# Substitutions in a minibinder against Nipped-B

The target was the Nipped-B protein of *Ridgeia piscesae*.

Target sequence: MTGMASTIIQVYIKQILESFFHHHSQVRMIALGVITLILRQGLMHPVQIVPYLISMGTDSDSTIRAKAATYELC

Starting binder sequence: MSKKEKLEKELKALEKVVDYMASQRGILESLIEELEEKKKDGDISKEEKKDLKKYKNILKAGDNIKKDYDKFEKIVNS

All structures, and every gain, loss or lack of change described here, were estimated computationally rather than measured.

## Trial 1: L31->I and K54->V

In the starting binder, which served as the first reference, L31 on the first helix grazed target H24 and V27, while K54 on the second lay against target H22. Together, L31->I and K54->V were predicted to be helpful and entered the reference.

I31 rested against target H24 and Q26, and V54 reached target E18 as well as H22. The compact, branched side chains may have fitted this region well enough to offset a lost hydrogen bond between binder Y55 and target H22.

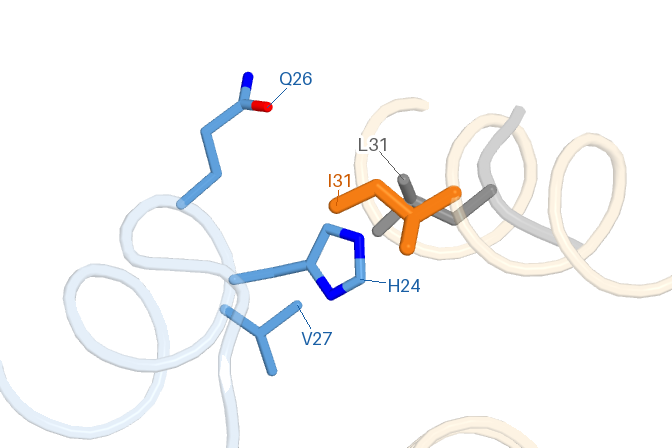
L31->I, with the old side chain in gray, the new one in orange, and target H24, Q26 and V27 in blue. In every panel, a dashed line is a polar contact in that particular model; only those that persist from model to model count as bonds in the text.

## Trial 2: E10->F, A13->L and I27->D

Binder E10 contacted target G3 and A5 and hydrogen-bonded to the backbone of M4 and A5. Binder A13 met target Q41 and L43, and binder I27 met target Q26 and I30. Replacing all three was predicted to be very harmful.

No reliable binding arrangement emerged, so new contacts could not be assigned. One possible cause was that a phenylalanine side chain cannot make glutamate's hydrogen bonds.

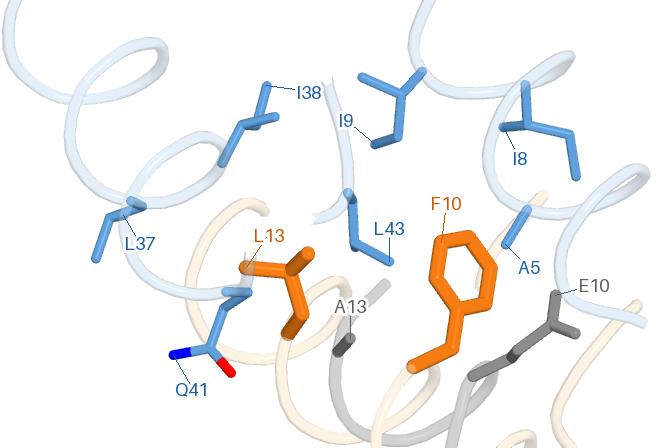
E10->F and A13->L, shown with target A5, Q41 and L43.

## Trial 3: Y20->F, M21->P and I31->P

Binder Y20 covered target I30, G33, V34 and L37; M21 touched target I16 and V34; and I31 met target H24 and Q26. The triple variant underperformed severely in silico.

Its placement on the target was uncertain. Proline lacks the backbone amide hydrogen that helices rely on, so two prolines probably disrupted the first helix, obscuring any effect of Y20->F.

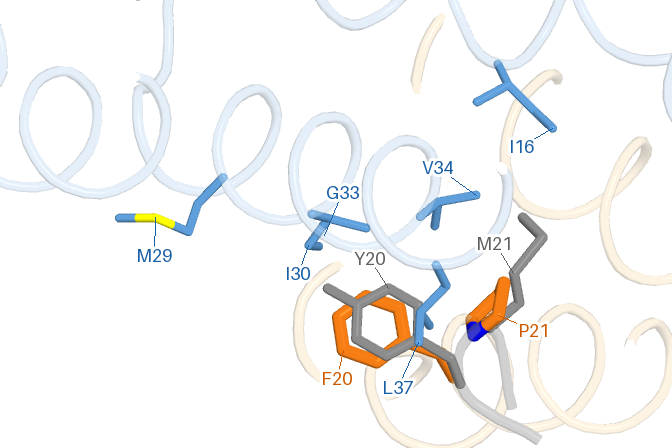
Y20->F and M21->P, shown with target I16, I30, V34 and L37.

## Trial 4: N64->Q, I65->W and F72->Q

Binder N64 and I65 both leaned on target Y12, and F72 on target M4 and A5. With these substitutions, the design was expected to be a weaker binder.

Q64 retained target Y12, whereas Q72 kept only target M4. W65 spread across target I8, I9, Y12, I13, I16 and V34, hydrogen-bonding to the backbone of I8 and I9. Its bulk may have displaced the helices, since binder L14, L28 and I31 lost earlier contacts.

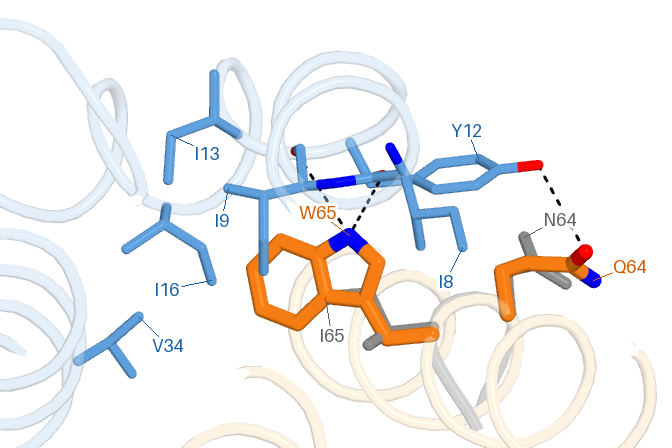
I65->W and N64->Q beside target I8, I9, Y12 and I16.

## Trial 5: M21->F, I58->L and I75->M

Binder M21 contacted target I16 and V34, I58 also met target I16, and I75 had no persistent partner. The substituted design outperformed the reference in silico and replaced it.

F21 and L58 kept their predecessors' partners, while M75 just brushed target M4. Better filling of the hydrophobic space around target I16 was a plausible explanation, although no substitution was tested alone.

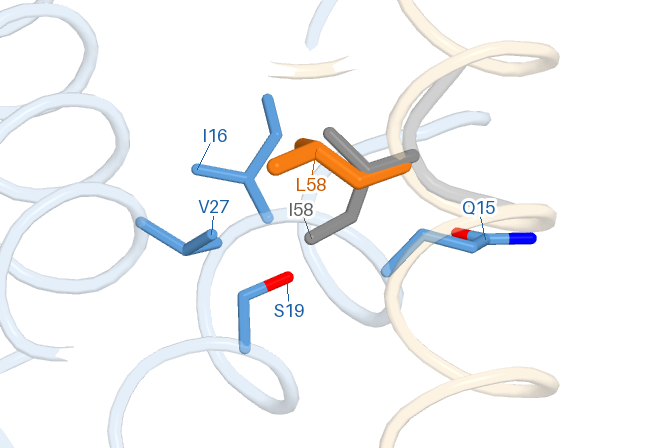
I58->L near target Q15, I16, S19 and V27.

## Trial 6: Y20->F and I27->T

Binder Y20 lay across target I30, G33, V34 and L37, while I27 now only skimmed target Q26 and I30. The two substitutions were predicted to be harmless but offered no clear gain, and the reference stood.

Both new residues reproduced the old contacts, suggesting that the tyrosine hydroxyl was dispensable on this nonpolar patch.

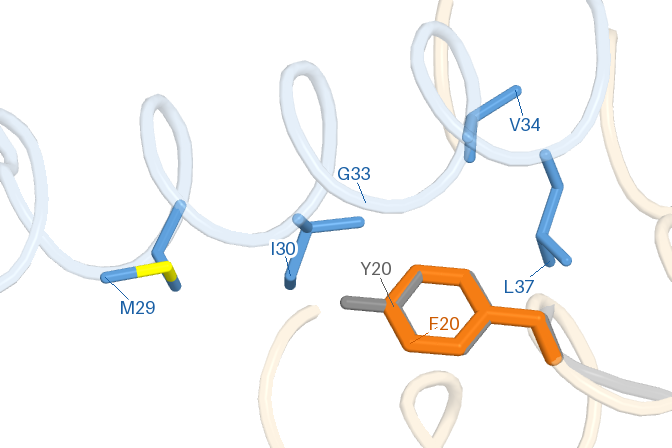
Y20->F over target I30, G33, V34 and L37.

## Trial 7: Y20->F and Q24->N

Y20->F, over the same patch, was next paired with shortening binder Q24, which touched target I30. This design was expected to be a stronger binder and became the reference.

F20 preserved the ring's contacts and N24 stayed on target I30. Elsewhere, binder V17 regained target I9 and binder L58 reached target S19. Comparison with trial 6 suggested that the shorter amide allowed a closer fit, though I27->T could have masked a benefit of F20 there.

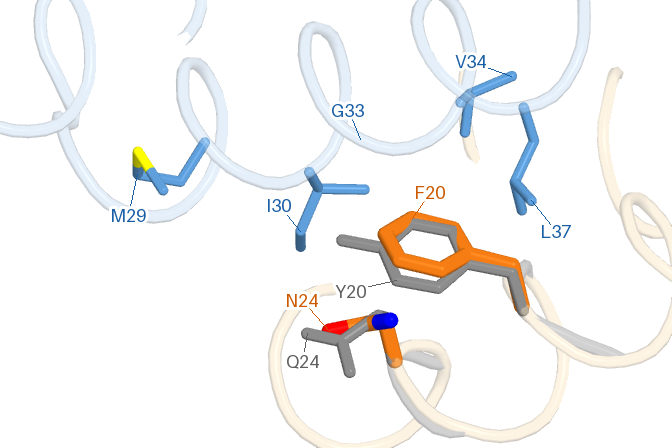
Y20->F and Q24->N alongside target I30, G33, V34 and L37.

## Trial 8: I27->Q, E47->H and D51->N

Binder I27 touched target Q26, E47 touched target H23, and D51 hydrogen-bonded to target H22 and H23. In silico, the variant underperformed by a wide margin.

Q27 still met target Q26, but H47 had no lasting contact. N51 bonded only to target H22, and binder Y55 lost its hydrogen bond to the target H23 backbone. Removing both carboxylates probably unravelled the polar network around these histidines.

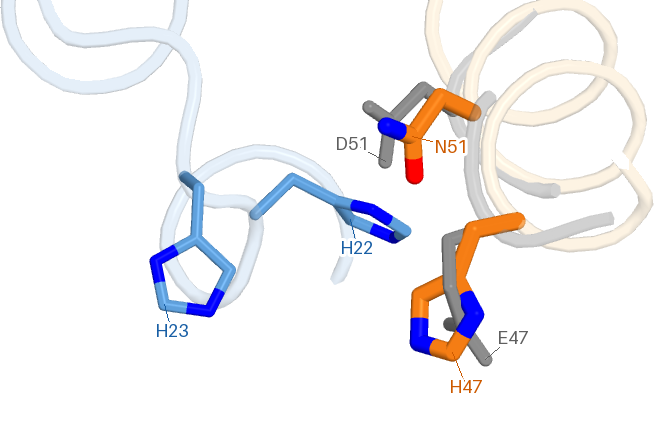
D51->N and E47->H next to target H22 and H23.

## Trial 9: K6->R and D43->E

Neither binder K6, on the first helix, nor D43, in a loop, consistently touched the target. Their replacement was predicted to be neutral and was not retained.

R6 and E43 likewise formed no stable contacts and preserved the original charges, which probably explained the lack of effect.

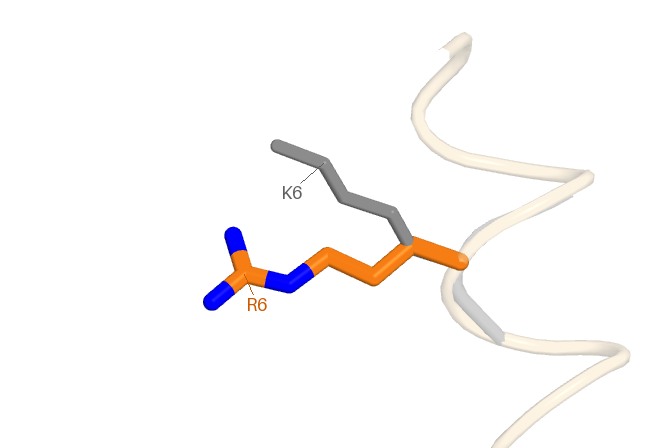
K6->R, with no target residue near enough to be drawn.

## Trial 10: L14->M, E47->K and A61->R

Binder L14 nestled among target A5, I8 and I9, E47 met target H23, and A61 faced target Y12. A much weaker binder was expected from these substitutions.

The complex could not be modelled with confidence. Reversing the charge at position 47 or crowding target Y12 with arginine might have been responsible, but no contacts were available to decide.

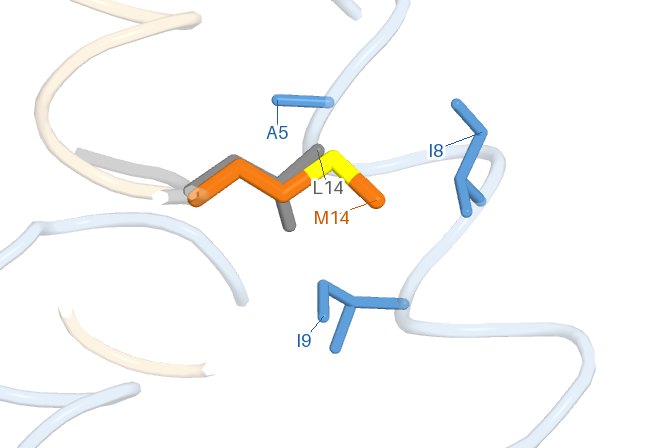
L14->M, shown with target A5, I8 and I9.

## Trial 11: A13->R and I31->E

Binder A13 sat against target Q41 and L43, and I31 against target H24 and V27. Introducing charge at both positions was predicted to be highly harmful.

R13 made only glancing contact with alanine's former partners, and E31 kept target V27 but lost H24. Both sites seemed poorly suited to charged side chains, which are costly to withdraw from water.

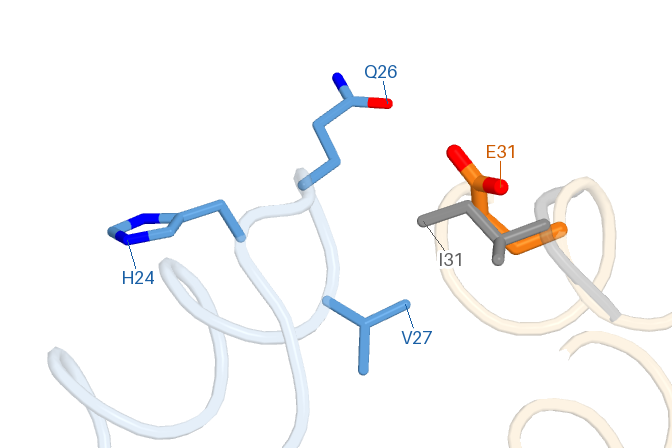
I31->E beside target H24, Q26 and V27.

## Trial 12: I27->K, L28->I and E47->I

Binder I27, L28 and E47 contacted target Q26, V27 and H23, respectively. The design carrying all three substitutions underperformed in silico.

K27 added target I30, I28 moved from target V27 to I30, and I47 remained on target H23. Binder I31 also lost target V27, so uncovering that valine may have outweighed new contacts with target H24.

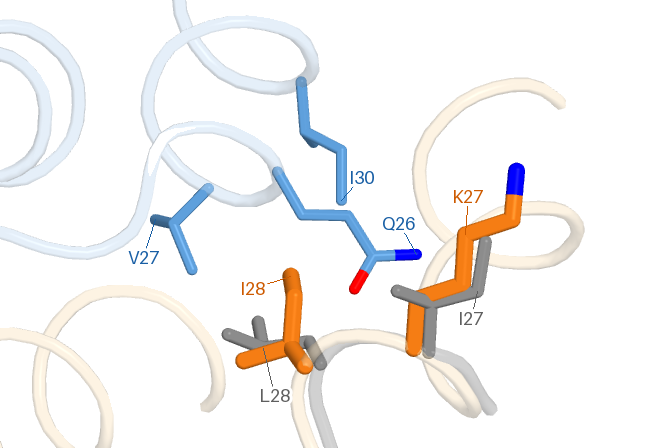
I27->K and L28->I near target Q26, V27 and I30.

## Trial 13: V54->I, L58->F and I65->T

On the binder's second helix, V54 met target E18, S19 and H22, L58 met target I16 and S19, and I65 met target Y12. The variant was expected to be a far weaker binder.

I54 kept the same partners, F58 reached target I16, V27, I30 and A31, and T65 only grazed target I8, I9 and Y12. Binder F21 lost target I16 and V34, perhaps crowded out by the new ring.

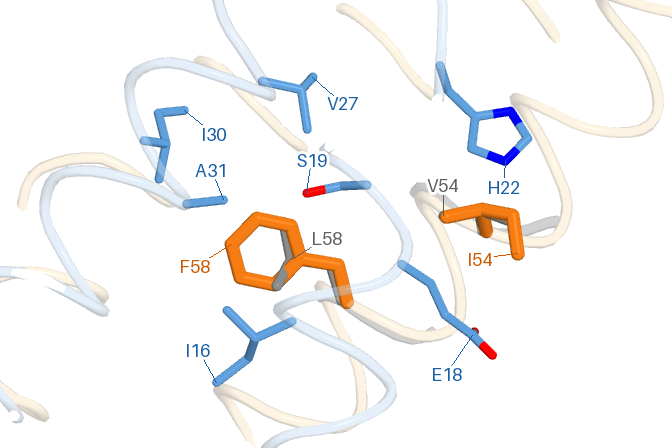
L58->F and V54->I among target I16, S19, H22, V27 and I30.

## Trial 14: E10->R, L58->Y and A61->L

Binder E10 hydrogen-bonded to the backbone of target M4 and A5, L58 touched target I16 and S19, and A61 touched target Y12. Collectively, the substitutions were predicted to be severely harmful.

R10 bonded instead to target S6 and the G42 backbone, Y58 shifted to target I30, and L61 met target Y12 and Q15. Binder F21 again lost target I16. Both the abandoned glutamate bonds and an oversized residue at position 58 may have contributed.

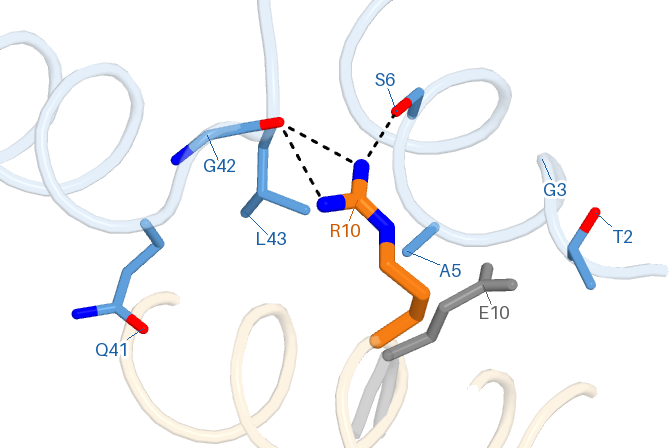
E10->R with target G3, A5, S6 and G42.

## Trial 15: F20->V and K50->T

Binder F20 spanned target I30, G33, V34 and L37, whereas K50 scarcely reached target H22. Weaker binding was expected after these substitutions.

V20 retained only target L37, and T50 remained peripheral. The likelier cause was that valine was too small to cover the nonpolar patch.

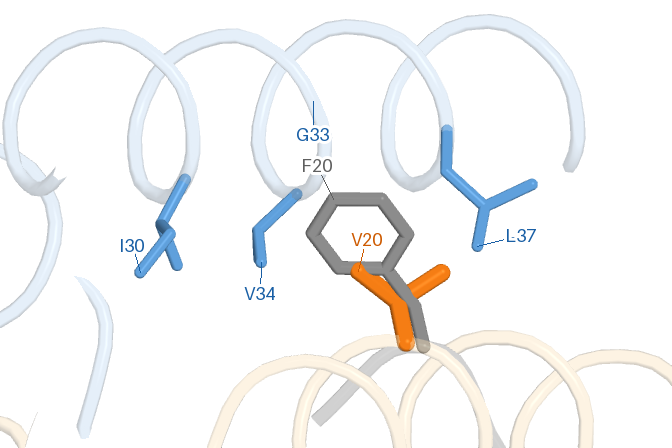
F20->V opposite target I30, G33, V34 and L37.

## Trial 16: R25->K and K50->E

Binder R25 had no regular partner, and K50 lightly brushed target H22. The variant performed about as well as the reference in silico and was not adopted.

K25 and E50 left that pattern unchanged, suggesting that even a charge reversal mattered little at this edge of the interface.

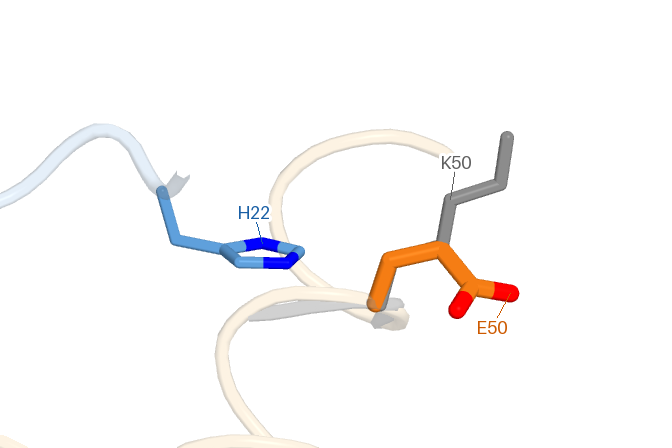
K50->E beside target H22.

## The final design and the target's preferences

The best design came from trial 7 and carried Y20->F, M21->F, Q24->N, L31->I, K54->V, I58->L and I75->M. It far outperformed the starting binder in silico, with a confidently predicted interface.

Final binder sequence: MSKKEKLEKELKALEKVVDFFASNRGILESIIEELEEKKKDGDISKEEKKDLKVYKNLLKAGDNIKKDYDKFEKMVNS

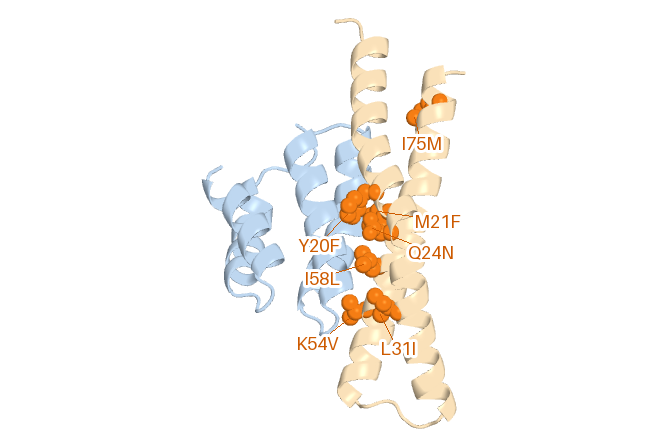
The final complex, with the target in pale blue, the binder in pale orange and side chains that differ from the start as orange spheres.

Because substitutions were tested in groups, preferences at single positions remained inferences. The predictions favored a hydrophobic center: an aromatic ring at binder position 20 over target I30, G33, V34 and L37, a short amide at 24 beside target I30, and phenylalanine at 21 with leucine at 58 around target I16. Aliphatic binder residues extended this surface, with L14 and V17 on target I9, L28 and I31 on target V27, and V54 beside target H22.

The favored design also kept acidic hydrogen-bond partners: binder E10 for the backbone of target M4 and A5, D51 for target H22 and H23, and D68, never varied, for target Y12. Binder E47 and Y55 flanked the target histidines, and binder F72 covered target M4, A5 and I8.

Binder positions 6, 25, 43 and 50 tolerated change without predicted benefit. The predictions disfavored combinations that put proline in the first helix, charge at 13 and 31, larger residues at 61, or aromatic rings at 58 or 65, as well as those that removed the ring at 20 or the acids at 10, 47 and 51.